Scientist: The target is a bacterial DNA breaking-rejoining protein, and the binder is a nanobody. Everything we say about structure and binding comes from computation; none of it is measured. Both chains are numbered sequentially from their first residue, so the nanobody's numbers follow no antibody scheme.
Target sequence: MTRLFLSLVAALLAANTVLADDIRTERVRFHKGASSATVEGRIRGYESVDYLLGAREGQLMNVSMATDNRSNYFNVIAPGKTNEAMFIGSISGNQFEGTLPASGDYKIRVYLMRNAARRDEAAKYRLEMIVN
Starting nanobody, our first reference: QVQLQESGGGLVQPGGSLRLSCAASGDTSSVLAFGWYRQAPGHQRELVAVKYKYGSDTYTESVKGRFTISRDNARKMVYLQMNSLKPEDTAVYYCNAVGNSPSGYPGDYVEYWGQGTQVTVSS

Co-folded model of the target and the binder:
Amino acid sequence: MTRLFLSLVAALLAANTVLADDIRTERVRFHKGASSATVEGRIRGYESVDYLLGAREGQLMNVSMATDNRSNYFNVIAPGKTNEAMFIGSISGNQFEGTLPASGDYKIRVYLMRNAARRDEAAKYRLEMIVN
Amino acid sequence: QVQLQESGGGLVQPGGSLRLSCAASGDTSSVLAFGWYRQAPGHQRELVAVKYKYGSDTYTESVKGRFTISRDNARKMVYLQMNSLKPEDTAVYYCNAVGNSPSGYPGDYVEYWGQGTQVTVSS
Repeated sequence: MTRLFLSLVAALLAANTVLADDIRTERVRFHKGASSATVEGRIRGYESVDYLLGAREGQLMNVSMATDNRSNYFNVIAPGKTNEAMFIGSISGNQFEGTLPASGDYKIRVYLMRNAARRDEAAKYRLEMIVN
Repeated sequence: QVQLQESGGGLVQPGGSLRLSCAASGDTSSVLAFGWYRQAPGHQRELVAVKYKYGSDTYTESVKGRFTISRDNARKMVYLQMNSLKPEDTAVYYCNAVGNSPSGYPGDYVEYWGQGTQVTVSS
């Protein structure tokens, strides 16, 4: 399945490498005094969204996602990384807990697995993020 | 490129313990996670545990509290400590490593696999 996508991406590479430009970015803001936020969102096909979440080294972060599509997951990417995930939802599921290794903007990248994306599937999800 | 070699499998009685080892070689600096998977006869391969470079390790529910994944970066070793073993833990255990896919698409990753080591839990 991954090899089929590479063939399709090669056919579509007239302007871009591998859909990298399809990532939306949204800043997560906590209400004053809050340590958590909830976001509802939707994606379709190869769309993905980076939720930027500011945090400090040593804090405990929890992220969970409820979704109506079993191929919908998220990864966590540490500050200063573009694509190097510190958590891969398609491997470990839609629940992350971790002590943070650095201060800065974390990316919670929400996506559909490639096969579901190729089928133009959609997902509605609710993302809960907690930083203590 | 990453090469993985498992060791430490064997025959053990119910309630016993084993420690599996995975020696990694090659360019491990790009590895995002190491994992242990297992496959029993007639079953699909299943995830057992994952050790990420950062954050908490993850475990399949049936092994939580009994198995512990760990890593020695200096020696390029990944371990699976298996305690309180049960007959249903009988399987071939595989070490796995994942790195970034050339595509850059989320959820895509390059996988490296060892050849497996047999664990048999029986009286």
What does the site look like?

Colleague: It has an apolar patch, with Met86, Phe87 and Ile88 on a strand and Ile91 on a short helix. Around it lie polar and charged residues: Asn83 and Glu84 in a loop, Ser92, Glu97, Arg109 and Arg114. In the predicted pose, the nanobody's Tyr52 covers the strand and hydrogen-bonds to Ile88's backbone and to Ser92. Its Lys53 pairs with Glu84, and its long CDR3 runs along Tyr46, Arg109, Tyr111 and Arg114.

Scientist: Take V98L + Y109E first, both in CDR3. Val98 rests on the target's Ile91, and Tyr109 covers Ile88 and Ile91. What happens?

Colleague: Predicted binding is essentially unchanged, so the reference stays. Leu98 now reaches both isoleucines, while Glu109 keeps only Ile88. One plausible reading is that the extra apolar contact offsets an acid placed beside an apolar patch, but the pair can't be separated.

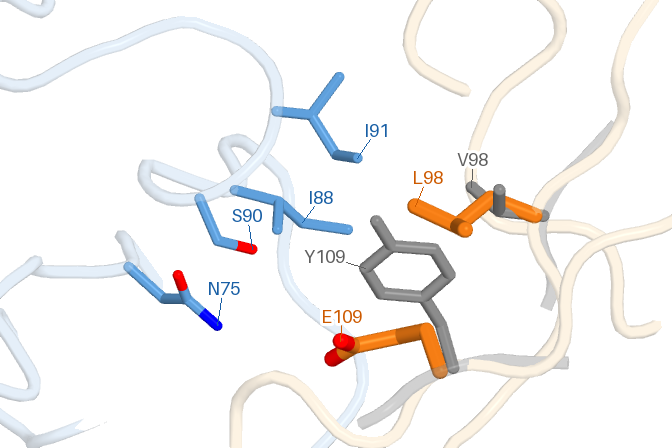
Close-up of V98L + Y109E near target residues Asn75, Ile88, Ser90 and Ile91, with the old side chains gray, the new ones orange and the target blue. Only one of the repeated predictions is pictured each time, with dashes for its possible hydrogen bonds; only those that persist from model to model count as bonds in the text.

Scientist: Next is G104L, a single substitution in CDR3. Gly104 has only slight contact with the target's Asn83.

Colleague: This design outperforms the reference in silico and replaces it. Leu104 lies firmly against Asn83, probably because it has a side chain to offer where glycine has none. Nearby, Asn100 gains a hydrogen bond to Ala85's backbone, although Lys53 loses its salt bridge with Glu84.

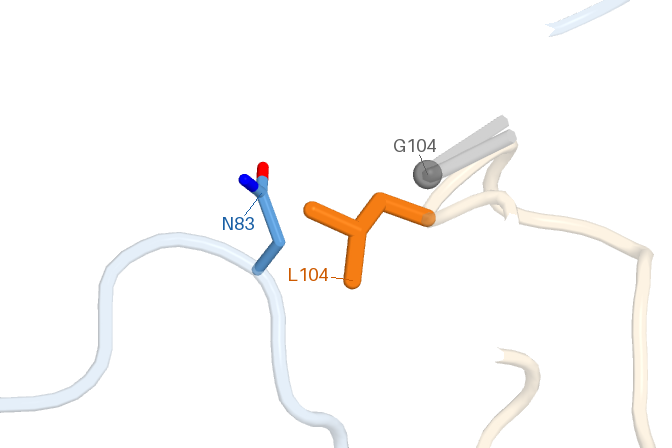
Close-up of G104L beside target residue Asn83.

Scientist: Now Y52M + N100Y. Tyr52, in CDR2, touches Phe87 and Ser92 and hydrogen-bonds to Ser92 and to Ile88's backbone. Asn100 sits against Glu84 and bonds to Ala85's backbone. Does the swap help?

Colleague: It ranks worse, and the reference stands. Met52 has only slight contact with Phe87 and Ser92, and Tyr100 still lies on Glu84 but without the bond to Ala85. Methionine's side chain can't replace tyrosine's hydrogen bonds, which may be part of the cost, though the two changes were made together.

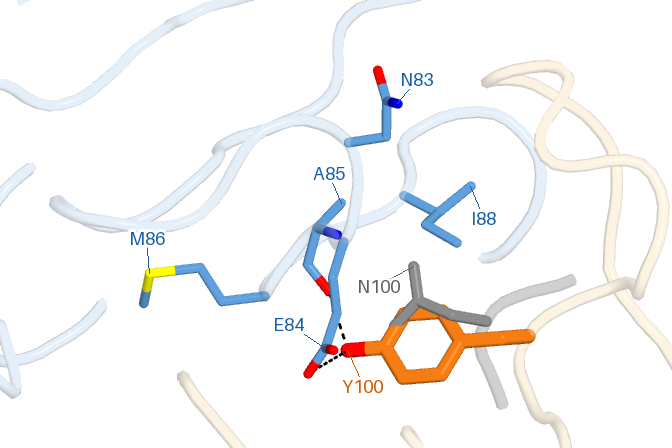
Close-up of N100Y near target residues Asn83, Glu84, Ala85, Met86 and Ile88.

Scientist: S103D + P106F stays in CDR3. Ser103 grazes the target's Arg114, while Pro106 sits on Arg109 and Tyr111.

Colleague: Computed binding goes down, so neither substitution is kept. Asp103 finds no lasting partner despite the nearby arginine. Phe106 keeps Arg109 and Tyr111 and adds Ile23 and Ser48. The contacts don't explain the drop; wider coverage simply doesn't bring a better prediction here.

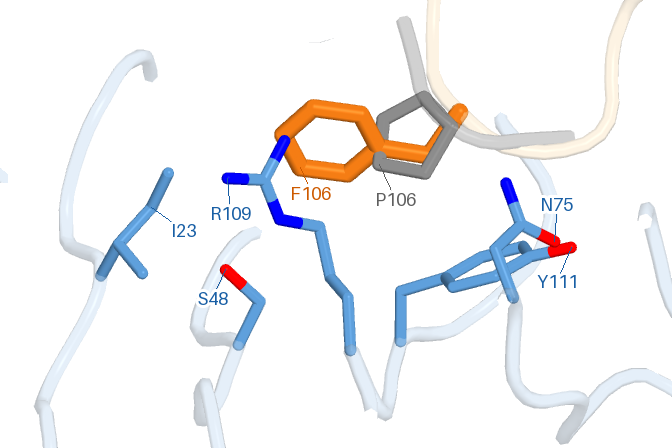
Close-up of P106F near target residues Ile23, Ser48, Asn75, Arg109 and Tyr111.

Scientist: Then Y54L + S56P, in CDR2. Tyr54 lies on the target's Met86 and Pro101. Ser56 hydrogen-bonds to Glu97's backbone through both its side chain and its own backbone.

Colleague: Predicted binding is improved, and both substitutions carry forward. Leu54 settles on Met86, Lys81 and Glu84. Pro56 gives up the Glu97 bonds and rests on Phe96 and Gly98 instead. Apolar side chains probably suit Met86 and Phe96, but nothing here tells us which substitution matters more.

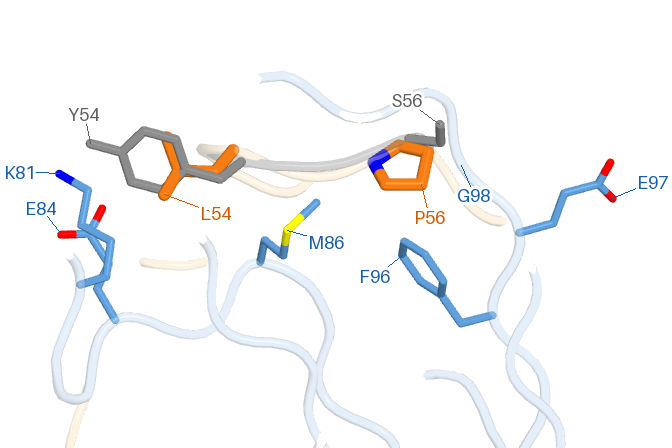
Close-up of Y54L + S56P, the old binder laid onto the new pose, with target residues Lys81, Glu84, Met86, Phe96, Glu97 and Gly98.

Scientist: Y105H + P106D puts a charge next to an arginine. Tyr105 touches Tyr46 and Arg114 and bonds to Leu112's backbone. Pro106 lies on Arg109 and Tyr111, with a backbone hydrogen bond to Asn75.

Colleague: Even so, the design underperforms the reference in silico and is dropped. His105 reproduces the tyrosine's contacts, and Asp106 forms a salt bridge with Arg109 while losing the Asn75 bond. The contacts give no clear reason for the result. A new salt bridge is evidently not enough to lift the prediction.

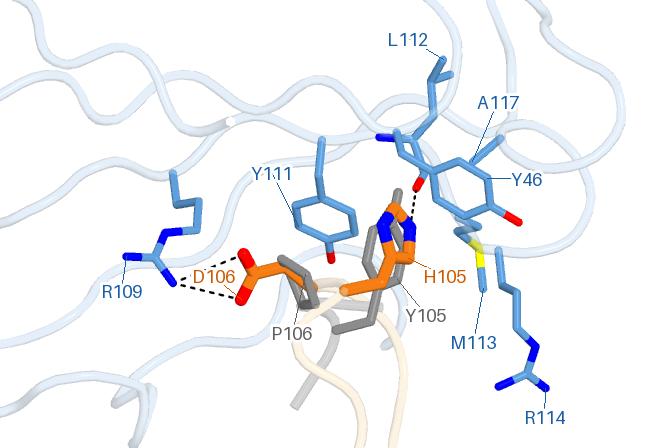
Close-up of Y105H + P106D near target residues Tyr46, Arg109, Tyr111, Leu112, Met113, Arg114 and Ala117.

Scientist: Here is a triple, G99R + D108G + Y109L. Gly99 has no steady contact. Asp108 holds a salt bridge with the target's Arg114, and Tyr109 now only grazes Ser90.

Colleague: It ranks better and becomes the reference, even with that salt bridge gone. Leu109 packs against Ile88 and Ile91, Gly108 just grazes Arg114, and Arg99 touches nothing steadily. Gly107 also gains a backbone-to-backbone hydrogen bond with Arg114. Leucine against two isoleucines is a sensible apolar match and may drive the gain, but the three substitutions aren't tested apart.

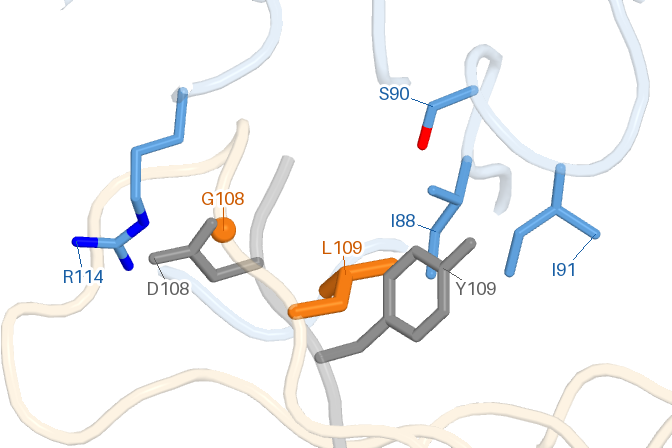
Close-up of D108G + Y109L near target residues Ile88, Ser90, Ile91 and Arg114.

Scientist: G108K revisits that position alone. Gly108 has slight contact with Arg114.

Colleague: Predicted binding is about the same, and glycine stays. Lys108 does lie along Arg114, but both carry positive charge, which may cancel whatever the added contact offers.

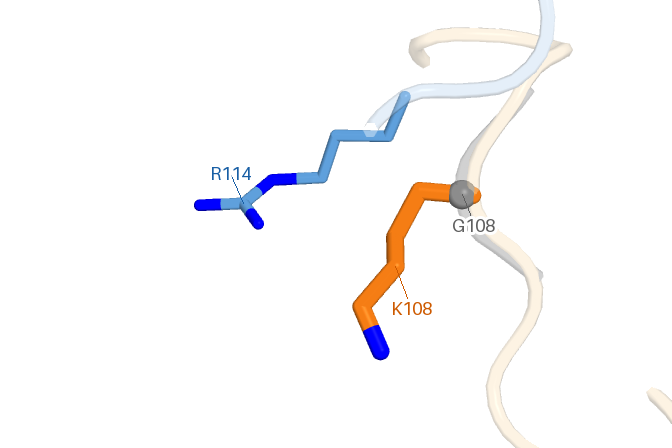
Close-up of G108K beside target residue Arg114.

Scientist: V50M + P56L enlarges two CDR2 side chains. Val50 sits on the target's Ile91, and Pro56 on Phe96.

Colleague: The design ranks worse, so valine and proline remain. Met50 keeps Ile91, and Leu56 keeps Phe96 while adding Phe87. Judged by contacts alone it should hold up, so they don't explain the loss.

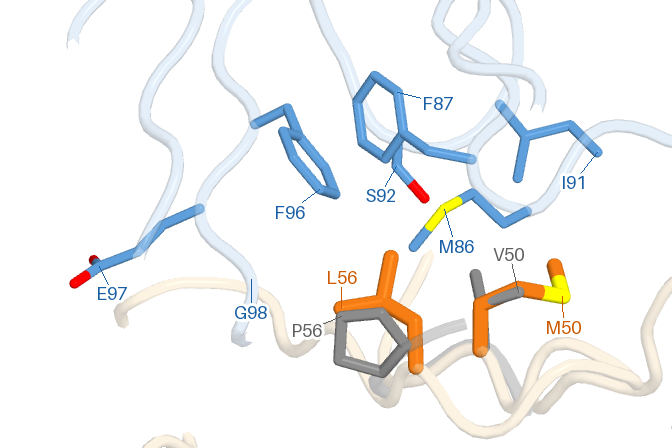
Close-up of V50M + P56L near target residues Met86, Phe87, Ile91, Ser92, Phe96, Glu97 and Gly98.

Scientist: L32K + S101W + G107M spans CDR1 and CDR3. Leu32 touches Glu84 and Ile88, Ser101 has no steady contact, and Gly107 has its backbone bond with Arg114.

Colleague: Computed binding falls a long way, and the reference is untouched. Lys32 only grazes Glu84 and leaves Ile88, and Trp101 grazes Arg114. Met107 packs on Met113 and Arg114 but loses the backbone bond. Contacts made by Leu47, Leu104 and Tyr105 weaken too. Trading an apolar leucine for a charged lysine near Ile88 could contribute, though no single substitution can be blamed.

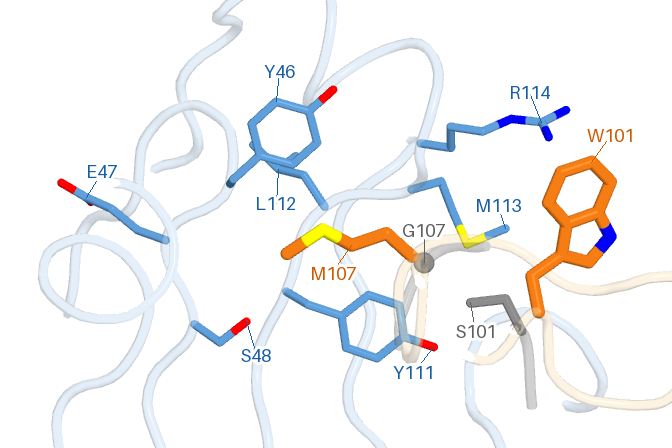
Close-up of S101W + G107M near target residues Tyr46, Glu47, Ser48, Tyr111, Leu112, Met113 and Arg114.

Scientist: What about N100A + Y105W + G107Y? Asn100 now bonds to Asn83's backbone. Tyr105 touches Tyr46 and Arg114 and bonds to Leu112's backbone, and Gly107 still has its backbone bond with Arg114.

Colleague: Predicted binding is reduced, and all three revert. Ala100 can't make the side-chain bond and only grazes Asn83. Trp105 moves to Asn83, Ala85 and Ile88, leaving its old partners. Tyr107 keeps the Arg114 bond and adds Tyr46 and Tyr111. The lost polar contacts at 100 and 105 may outweigh those gains, but the trio can't be untangled.

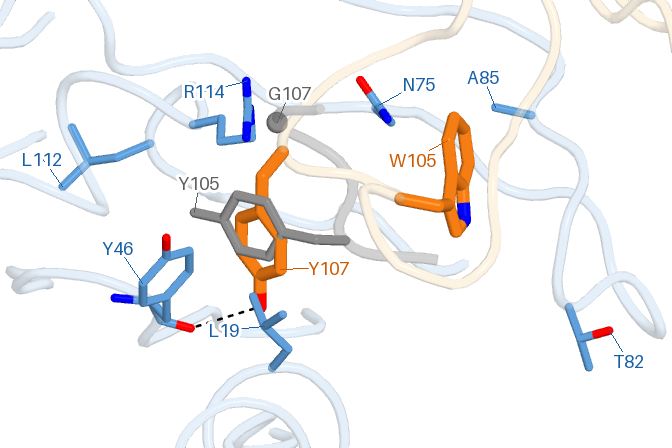
Close-up of Y105W + G107Y near target residues Leu19, Tyr46, Asn75, Thr82, Ala85, Leu112 and Arg114.

Scientist: G108P + L109N changes two neighbors. Gly108 grazes Arg114, and Leu109 covers Ile88 and Ile91.

Colleague: This one ranks far worse and is set aside. Pro108 takes over the two isoleucines, while Asn109 merely grazes Arg114. Gly107's bond with Arg114 disappears, as does Leu104's contact with Asn83. Polar asparagine is a poor substitute for leucine beside isoleucines, which may be one cause among several.

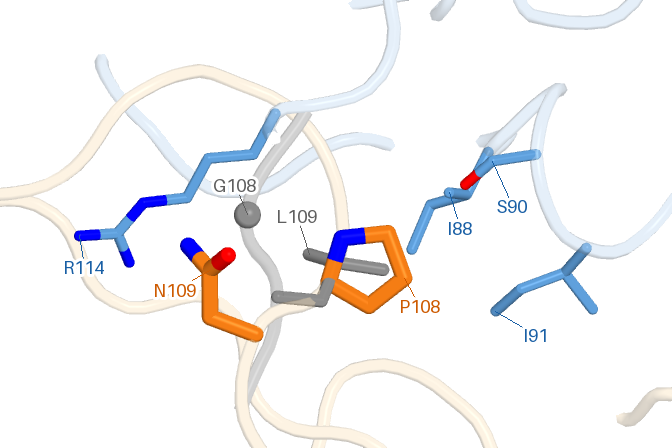
Close-up of G108P + L109N near target residues Ile88, Ser90, Ile91 and Arg114.

Scientist: Next, N100R + L104F + P106E. Asn100 bonds to Asn83's backbone, Leu104 packs on Asn83, and Pro106 rests on Arg109 and Tyr111.

Colleague: It underperforms in silico, so the reference holds. Glu106 gains a salt bridge with Arg109 and a hydrogen bond to Asn75. Phe104, however, leaves Asn83 and only grazes Asp21, and Arg100 ends up close to Arg109. Repulsion between those like charges may offset some of the gain.

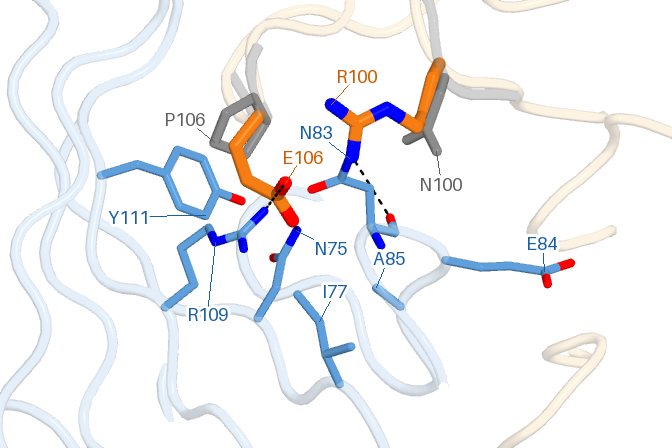
Close-up of N100R + P106E near target residues Asn75, Ile77, Asn83, Glu84, Ala85, Arg109 and Tyr111.

Scientist: L32F + Y52E returns to the apolar strand. Leu32 touches Glu84 and Ile88. Tyr52 covers Met86, Phe87 and Ile88 and bonds to Ser92 and Ile88's backbone.

Colleague: Predicted binding is sharply reduced, and the whole pose shifts. Phe32 spreads over Met86, Phe87, Ile88 and Ile91, yet Glu52 keeps only the Ser92 bond. A negative charge in place of an aromatic ring probably suits that apolar strand badly, though the phenylalanine changes at the same time.

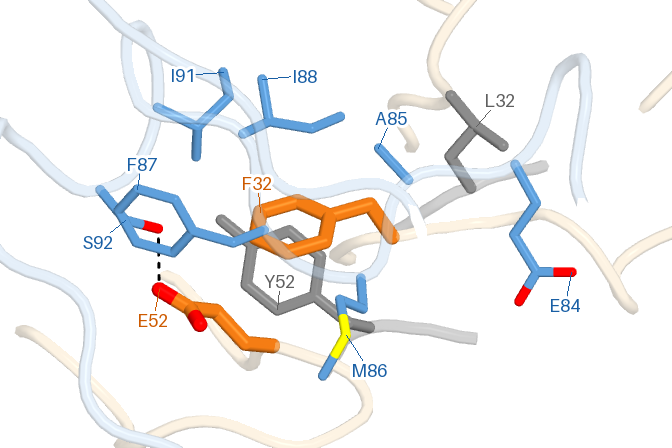
Close-up of L32F + Y52E near target residues Glu84, Ala85, Met86, Phe87, Ile88, Ile91 and Ser92.

Scientist: And T58V, alone in CDR2? Thr58 packs on Ser92 and hydrogen-bonds to it.

Colleague: The prediction barely moves, and threonine stays. Val58 keeps the packing but can't make the side-chain bond, so that bond probably adds little to the computed result.

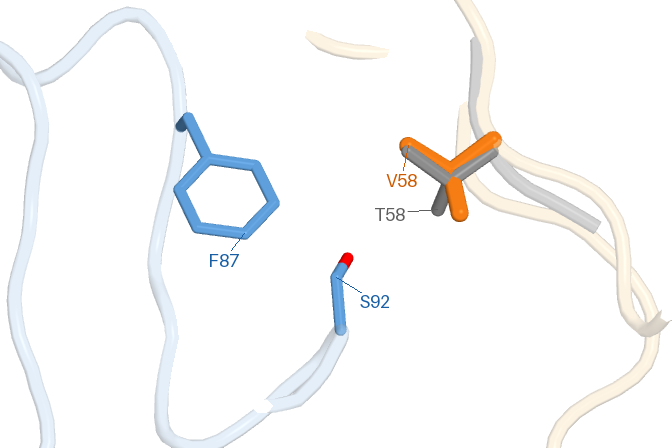
Close-up of T58V near target residues Phe87 and Ser92.

Scientist: So where does the reference end up?

Colleague: It carries G104L, then Y54L + S56P, then G99R + D108G + Y109L. It ranks far better than the starting nanobody, and its modelled interface is confident.
Final nanobody: QVQLQESGGGLVQPGGSLRLSCAASGDTSSVLAFGWYRQAPGHQRELVAVKYKLGPDTYTESVKGRFTISRDNARKMVYLQMNSLKPEDTAVYYCNAVRNSPSLYPGGLVEYWGQGTQVTVSS

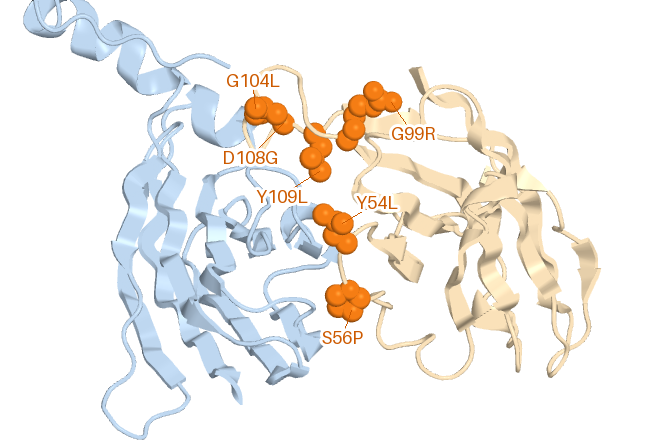
The whole final complex, with the target pale blue, the binder pale orange and the side chains that differ from the start shown as orange spheres.

Scientist: What does this target want from a binder, then?

Colleague: The predictions favor apolar side chains over the Met86, Ile88 and Ile91 patch. Leu109 serves there, and Leu32 and Tyr52 sit close by. Tyr52 also brings hydrogen bonds, and both designs that replace it rank worse, though each changes something else too. Leu54 and Pro56 suit the neighboring surface as a pair.

In CDR3, leucine at 104 has the clearest support, since it was tested alone against glycine. Asn100, Tyr105, Pro106 and Gly107 are best left in place: every design changing them ranks worse, always in combination. Position 108 accepts glycine or lysine equally, and position 58 threonine or valine. Arg99 makes no steady contact, so its value is unknown. Lys53 pairs with Glu84 but was never varied.

As for what to avoid, the predictions disfavor designs that put charged or polar groups against the apolar patch, although Glu109 paired with Leu98 came out level early on. They also warn against chasing contacts for their own sake. Acids at 106 do reach Arg109, and Phe106 covers more surface, yet none of those designs ranks better.